Researcher: The target is a calcium binding protein SSO6904 domain-containing protein from Sulfodiicoccus acidiphilus, possibly just one domain of it. The binder is a nanobody, numbered sequentially along its chain.

Target: MMEDPDFKELRKFKGKVDVKGVESILQEVVSEIEMGSSVTNALIYVYSLHYSEVRSYRELFNVITKLMEKFAGKLGADNVANLIRDSLK

Starting nanobody: QVQLVESGGGLVQAGGSLRLSCAASGRTFDLIFVGWFRQAPGKEREIVGAIFLDVELTYYADSVRGRVTISRDYAQNTVYLQMNSLKPEDTAVYYCAALSRPLKGSLVRLEDFDYWGQGTQVTVSS

A model of the two together, with the target as the first chain:
Amino acid sequence: MMEDPDFKELRKFKGKVDVKGVESILQEVVSEIEMGSSVTNALIYVYSLHYSEVRSYRELFNVITKLMEKFAGKLGADNVANLIRDSLK
Amino acid sequence: QVQLVESGGGLVQAGGSLRLSCAASGRTFDLIFVGWFRQAPGKEREIVGAIFLDVELTYYADSVRGRVTISRDYAQNTVYLQMNSLKPEDTAVYYCAALSRPLKGSLVRLEDFDYWGQGTQVTVSS
């Protein structure tokens, strides 16, 4: 994941987004996956709950979506979420 | 209110391709999610796939996965369903649907959608 171009792209948003808000959304996604939702369905559901923030940060959430879809199954959704949060701090 | 109009249906031979369009008009700014559904005679309406309008996030039903693509055109308020490798069992009336409210759960369901088009017929001959 660390060498993935999409992960490196997260650096563009460092210092430019509400990291606590993004982390909160990611933790809701993680919770849905842990309750049995597919990665895609979890993302769709949680983003619908927070559509104003997702719309405001489209490019960031596009990158987050790609990372979750590529790595959540391999590394665990919580680990992917933590790596994303840490990259945005 | 939002109005949805499907177009692009027709008769196509098995193995062929078809692109359906869903044109949205009215107060479309608040739309979150657009889905494509289909209903064959005597069967329940079922999801084909859906797209979240603000990010590149799409869902596809297993029965069509790998054969369909949903895309959008912001400039024309239009969502497309590209269907390839069509089979006779894809014969159905195809509907687009949209919603402006959060989903009620992680499973995309017919009852979650507020706005519906009138449908376009797709017929796949053998």
């Amino acid at each position: 994941m660390m060498e993935d171009p999409d992960f490196k792209e997260l650096r563009k948003f460092k210092g430019k987004v509400d990291v606590k808000g993004v982390e909160s959304i990611l933790q809701e996604v993680v919770s849905e996956i842990e309750m049995g939702s597919s990665v895609t369905n979890a993302l769709i559901y949680v983003y619908s709950l927070h559509y104003s923030e997702v719309r405001s940060y489209r490019e960031l959430f596009n990158v987050i979506t790609k990372l979750m879809e590529k790595f959540a199954g391999k590394l665990g959704a919580d680990n992917v979420a933590n790596l994303i949060r840490d990259s945005l701090k | 209110q939002v109005q949805l109009v499907e177009s692009g249906g027709g008769l196509v031979q098995a193995g062929g391709s078809l692109r359906l369009s869903c044109a949205a008009s009215g107060r479309t700014f608040d739309l979150i999610f657009v889905g494509w559904f289909r209903q064959a005679p005597g069967k329940e309406r079922e999801i084909v796939g859906a797209i979240f309008l603000d990010v590149e996030l799409t869902y596809y039903a297993d029965s069509v996965r790998g054969r369909v693509t949903i895309s959008r055109d912001y400039a024309q308020n239009t969502v497309y369903l590209q269907m390839n490798s069509l089979k006779p069992e894809d014969t159905a009336v195809y509907y687009c649907a949209a919603l402006s409210r959060p989903l009620k759960g992680s499973l995309v369901r017919l009852e979650d959608f507020d706005y519906w088009g009138q449908g376009t017929q797709v017929t796949v001959s053998s």

Where is the site?

Modeller: On a mostly helical face of the target, including Asn41, Ile44, Tyr45, Tyr47, Ser48, Tyr51, Arg55, Arg58, Asn62 and Thr65. The structures are models, so every binding effect is a prediction, not a measurement. Each round is compared with the parent, the best design so far.

Researcher: Which binds more strongly, F52L+S106P+V108I or the starting design?

Modeller: The variant is predicted to be stronger and becomes the parent. In CDR2, Leu52 keeps the target's Tyr47 and trades Ser48 and Val54 for Tyr51. In CDR3, Pro106 rests on Tyr45 without serine's hydrogen bonds, and Ile108, like valine, only grazes Ile44. Proline may stiffen the loop, but no substitution can be credited alone.

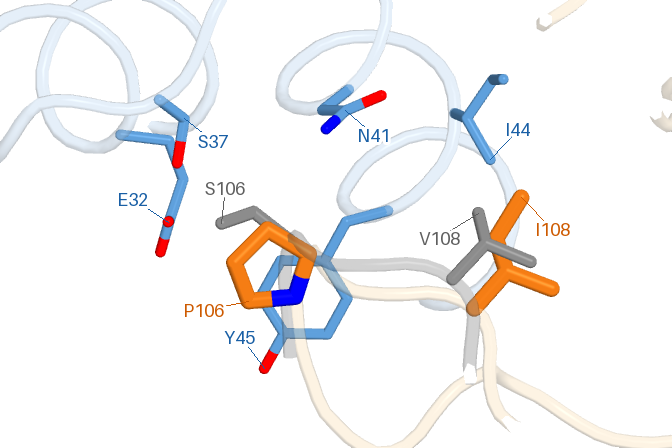
S106P and V108I near the target's Asn41, Ile44 and Tyr45, with old side chains gray, new ones orange and target residues blue. Here and below, any dashes link polar atoms that lie close in one sampled model; a bond that most other predictions lack is treated as absent in the text.

Researcher: How is binding affected by F29S+D54E+G105S?

Modeller: Hardly at all in the models, so the parent stays. The longer Glu54 moves its salt bridge from the target's Arg55 to Arg58, perhaps an even exchange. Ser29 in CDR1 mostly releases Arg55, and Ser105 in CDR3 only brushes Tyr45.

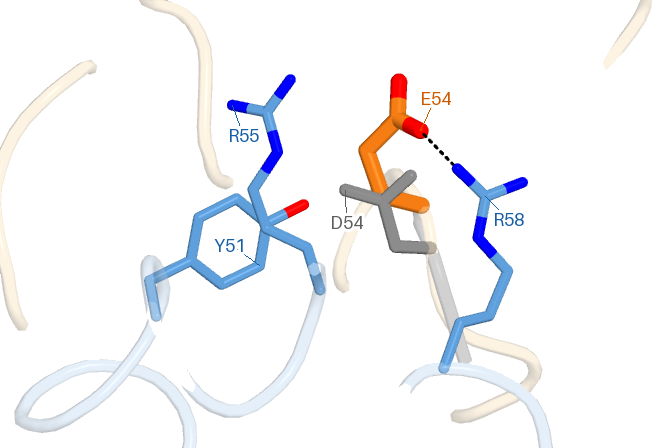
D54E with the target's Tyr51, Arg55 and Arg58.

Researcher: What happens with L52F+L53R+L103A?

Modeller: Predicted binding weakens, and the parent stays. Phe52 touches more of the target, but Arg53 brings positive charge near the target's Arg55, and Ala103 loses leucine's packing against Ile44 and Tyr45. Repulsion and lost hydrophobic contact could both contribute.

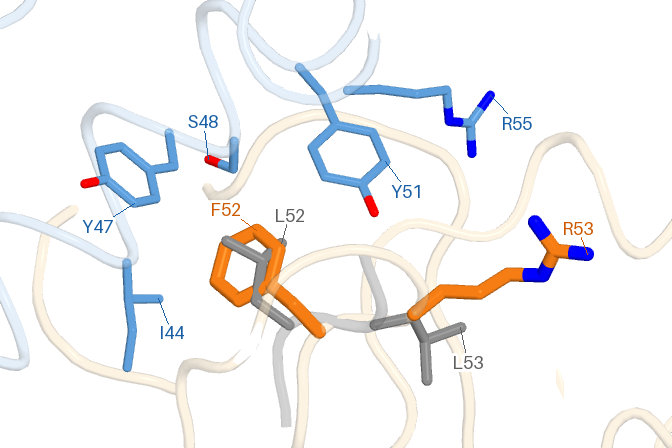
L52F and L53R with the target's Tyr47, Tyr51 and Arg55.

Researcher: Would F33L count as affinity-maturing?

Modeller: Yes, predicted affinity rises, making this the parent. Leu33 in CDR1 touches the target's Ile44 less than phenylalanine does, while neighbouring Ile32 gains contact with Ser48. Removing the ring may let the loop settle closer.

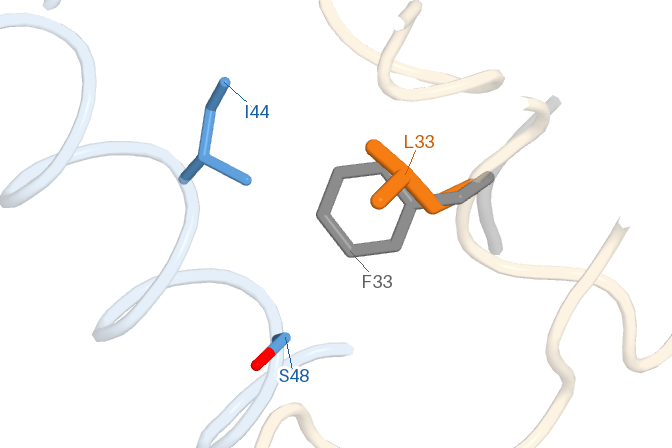
F33L with the target's Ile44 and Ser48.

Researcher: Should G105S be avoided?

Modeller: Not necessarily; it is predicted to be neutral, and the parent stays. Serine, like glycine, only skims the target's Tyr45, though Pro106 now meets Asn41.

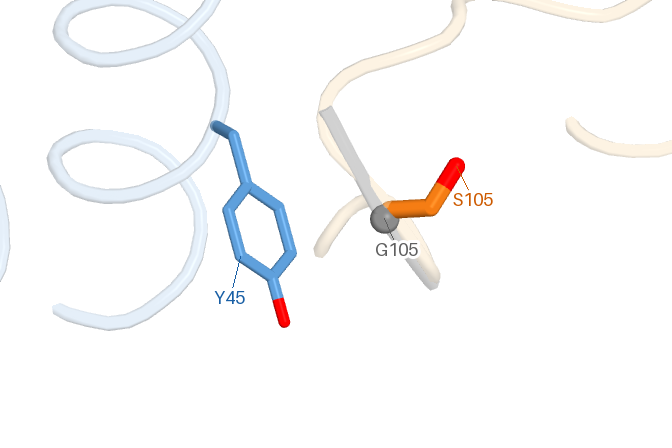
G105S beside the target's Tyr45.

Researcher: How does F29L+I32T+P106R+L107P rank against the parent?

Modeller: The parent is predicted to bind far more strongly. Arg106 gains a salt bridge to the target's Glu32, and Leu29 keeps the backbone bond to Arg55. But Thr32 loses Ser48, Pro107 leaves Asn41, and several CDR2 contacts disappear, suggesting a wider disturbance that one charge pair cannot offset.

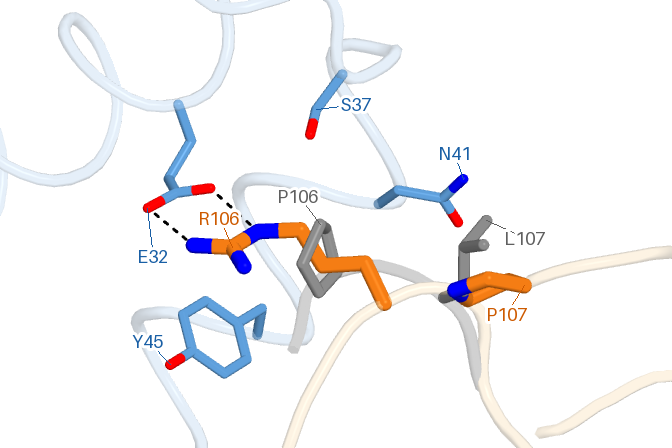
P106R and L107P with the target's Glu32, Asn41 and Tyr45.

Researcher: How does F29S alone affect binding?

Modeller: It doesn't really, by prediction, so it is left out. Ser29 keeps the backbone hydrogen bond to the target's Arg55, and the ring's packing seems dispensable.

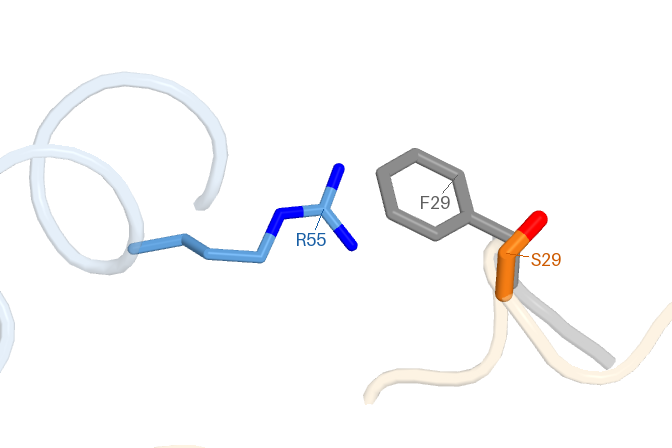
F29S beside the target's Arg55.

Researcher: What if we go with F29S+G105S+P106A?

Modeller: Modelled binding is roughly unchanged, and the parent stays. The serines behave as they do singly. Ala106 still touches the target's Tyr45 and adds packing and a backbone bond with Asn41, so proline appears replaceable by another small residue.

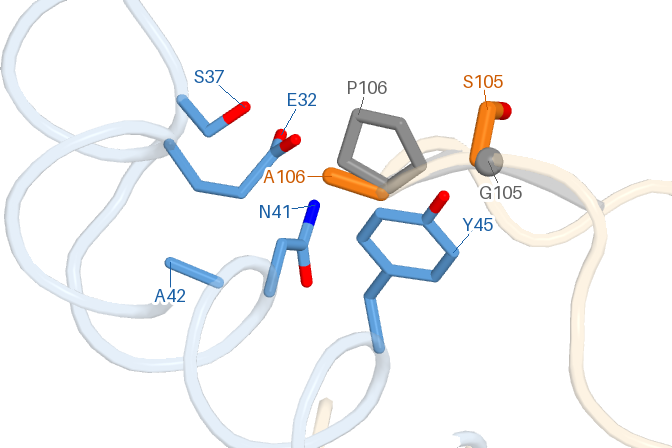
P106A and G105S with the target's Asn41 and Tyr45.

Researcher: Does G105P mature affinity?

Modeller: No, predicted affinity erodes sharply, so it is dropped. Pro105 now presses on the target's Tyr45, but Leu103 and Pro106 both lose that ring. Since serine is tolerated, proline's restricted backbone probably misshapes the loop.

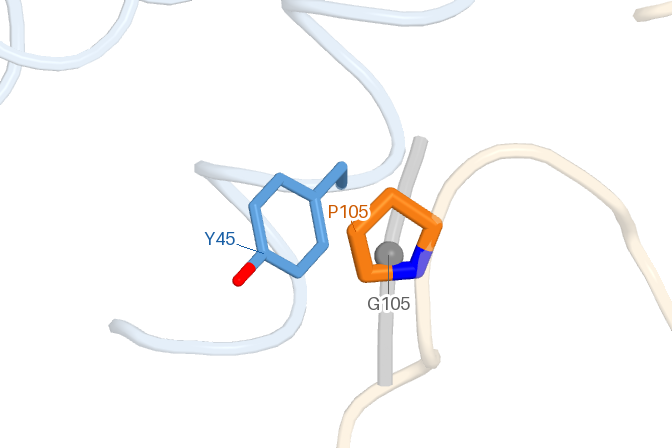
G105P beside the target's Tyr45.

Researcher: Should we avoid I32M?

Modeller: Not necessarily; it looks neutral in the models, and the parent stays. Methionine, also hydrophobic, covers the target's Ser48 and Tyr51 as isoleucine does.

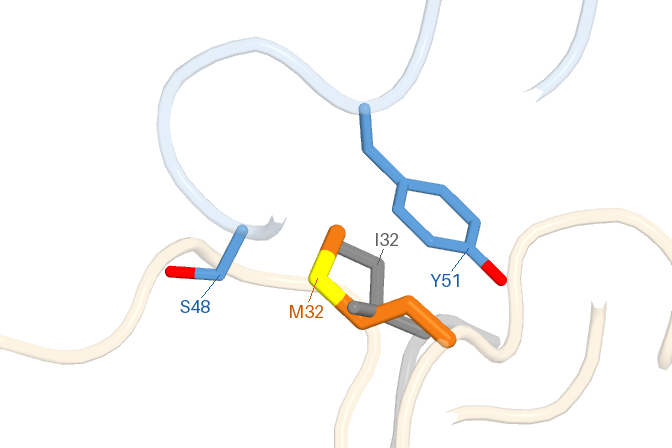
I32M with the target's Ser48 and Tyr51.

Researcher: Which is stronger, L57R+L103W+I108V or the parent?

Modeller: The parent, by a wide predicted margin. Arg57 in CDR2 gains a salt bridge to the target's Glu69 but abandons Leu43 and Tyr47. Trp103 loses Tyr45 and the backbone bond to Ser48, and Val108 no longer reaches Ile44. Together they probably sacrifice too much hydrophobic fit.

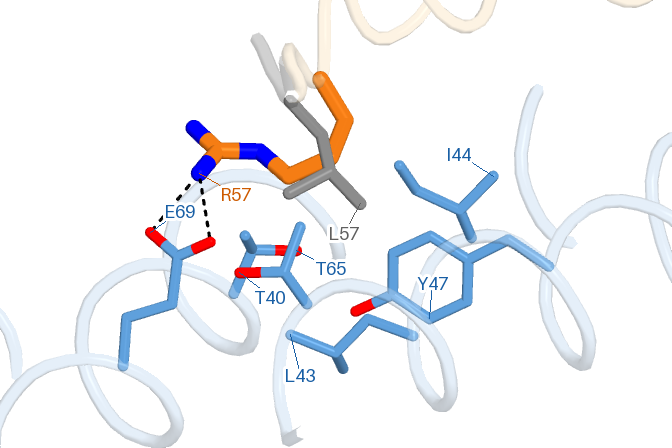
L57R with the target's Leu43, Tyr47 and Glu69.

Researcher: How is binding affected by F29P?

Modeller: Very little, the models suggest, so the parent stays. Pro29 loses the target's Arg55, but the binder's Asp30 forms a salt bridge with it, possibly compensating.

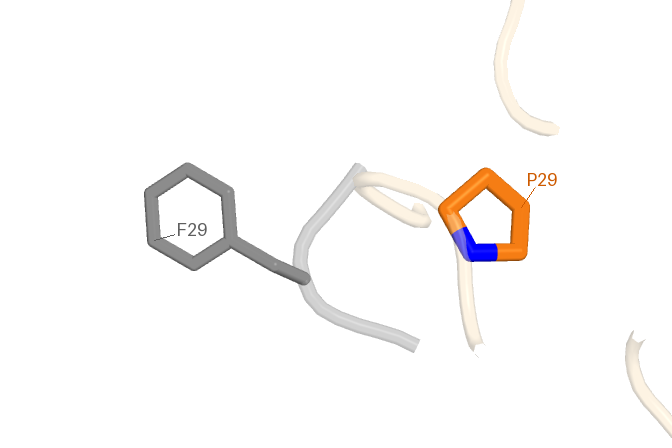
F29P, with the old binder laid onto the new pose.

Researcher: What happens with L31I+I32P+L53H+L57F?

Modeller: Predicted binding gets much weaker, and the set is dropped. Ile31 loses the backbone bond to the target's Arg55, Pro32 loses Ser48, and Phe57 trades Tyr47 for Thr40. His53 gains a backbone bond to Tyr51, but Asp54 loses its own. The individual costs cannot be separated.

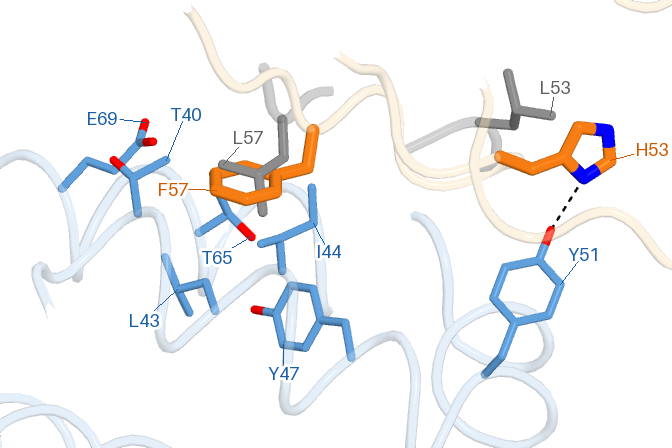
L57F and L53H with the target's Thr40, Tyr47 and Tyr51.

Researcher: Is D54Y+G105V+P106F affinity-maturing?

Modeller: No, computed affinity falls steeply, and the parent stays. Uncharged Tyr54 forfeits the salt bridge to the target's Arg55 and the hydrogen bonds to Tyr51, a plausible cause. Val105 and Phe106 add bulk near Tyr45 without new partners and may share the blame.

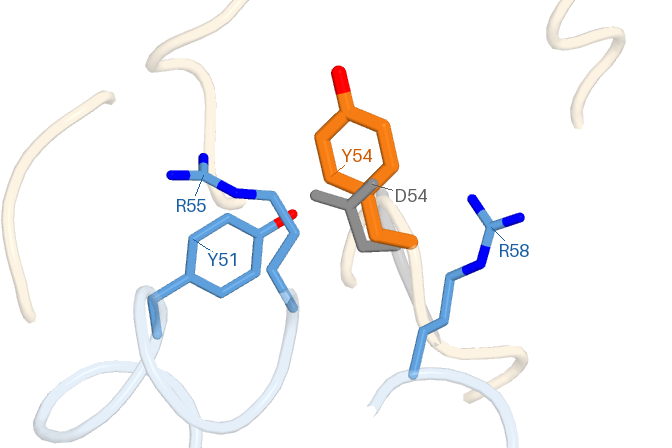
D54Y with the target's Tyr51, Arg55 and Arg58.

Researcher: Should I32W be avoided?

Modeller: Not necessarily; the prediction is neutral, so the parent stays. Trp32 keeps the target's Ser48 and Tyr51 and also reaches Ile44, while Leu52 shifts from Tyr51 to Ile44. There seems to be room for bulk, but no reward.

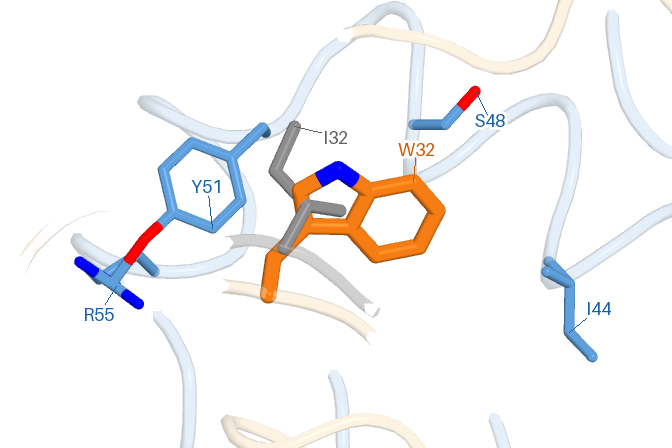
I32W with the target's Ile44, Ser48 and Tyr51.

Researcher: How does I32V+L52E+Y59H+L107N rank against the parent?

Modeller: The parent is predicted to be far stronger. The pose shifts, and His59 trades the target's Asn41 for a broader patch, hydrogen bonding to Glu69. Val32 loses contact, while Asn107 remains peripheral. Glu52 puts a charge against Ile44 and Tyr47, where shedding its water is probably costly.

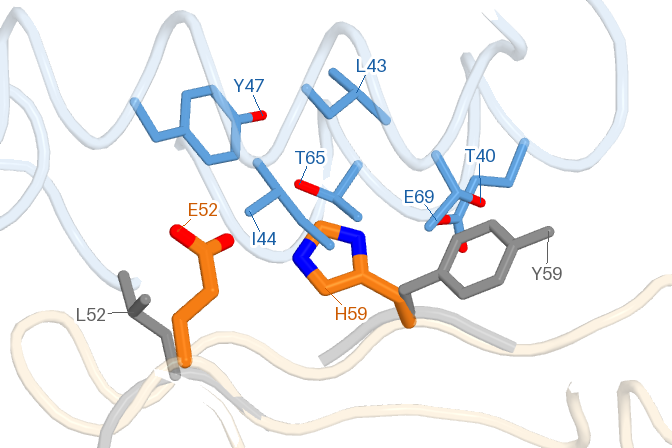
Y59H and L52E with the target's Ile44, Tyr47 and Glu69, the old binder laid onto the new pose.

Researcher: How is binding affected by L52A+E56R+G105S+D114E?

Modeller: Positively, in the models, and this becomes the parent. Ala52 gives up the target's Tyr47 and Tyr51. Arg56 keeps the backbone bond to Asn62 but sits near like-charged Lys66. Ser105 remains marginal, and position 114 stays clear of the target. Asp54 moves from Tyr51 toward Arg58, and Leu33 and Pro106 gain packing. A smaller residue at 52 may allow closer seating, but the contacts don't clearly explain the gain.

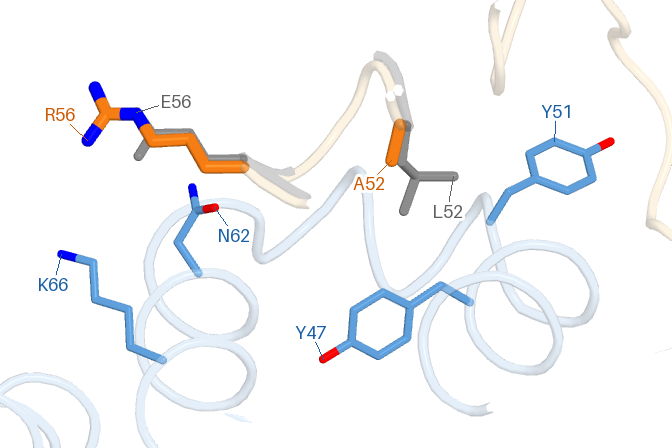
E56R and L52A with the target's Tyr47, Tyr51, Asn62 and Lys66.

Researcher: What happens if we go with P102L?

Modeller: Predicted binding gets much weaker, so it is dropped. Leu102 in CDR3 keeps the target's Leu49 but loses Ser48, although Leu103 gains packing there. That small change hardly explains the drop; proline may be holding the loop in shape.

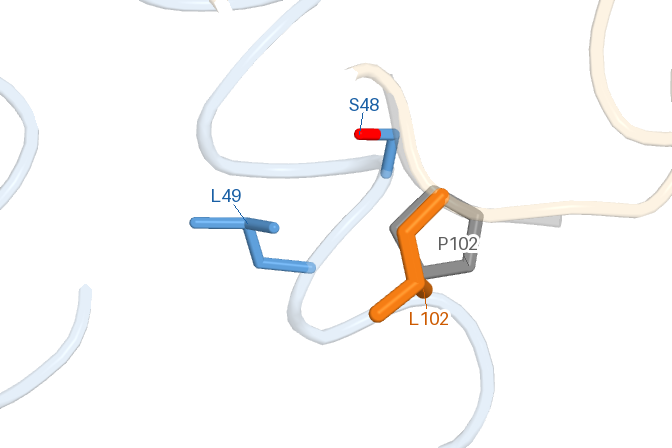
P102L with the target's Ser48 and Leu49.

Researcher: Which design is best overall?

Modeller: The one carrying F33L+F52A+E56R+G105S+S106P+V108I+D114E. It is predicted to bind far better than the start, with a confidently modelled interface.

Final nanobody: QVQLVESGGGLVQAGGSLRLSCAASGRTFDLILVGWFRQAPGKEREIVGAIALDVRLTYYADSVRGRVTISRDYAQNTVYLQMNSLKPEDTAVYYCAALSRPLKSPLIRLEDFEYWGQGTQVTVSS

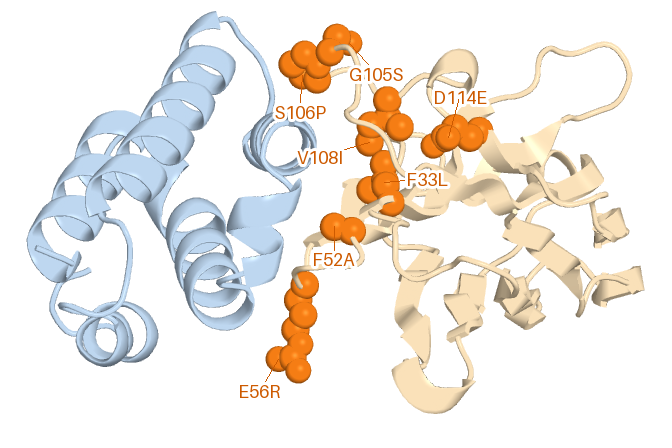
The final complex, target pale blue and binder pale orange, with side chains that differ from the start as orange spheres.

Researcher: What does this target want from a binder?

Modeller: The predictions favor hydrophobic cover for its helical face. The binder's Val55 and Leu57 lie against Tyr47, Leu103 and Ile108 against Ile44, and Pro102 against Ser48 and Leu49. An acidic residue at 54 suits the target's Arg55 and Arg58, while backbone hydrogen bonds hold Ser48, Arg55 and Asn62.

They also favor leucine over phenylalanine at 33, a hydrophobic residue reaching Ser48 at 32, and small residues at 105 and 106. Position 52 seems to prefer something small and uncharged, though it never changes alone. Position 29 is tolerant.

The clearest things to avoid are proline at 105 and leucine at 102. Combined substitutions also caution against positive charge at 53, losing the acid at 54, and trading hydrophobic packing for outlying salt bridges.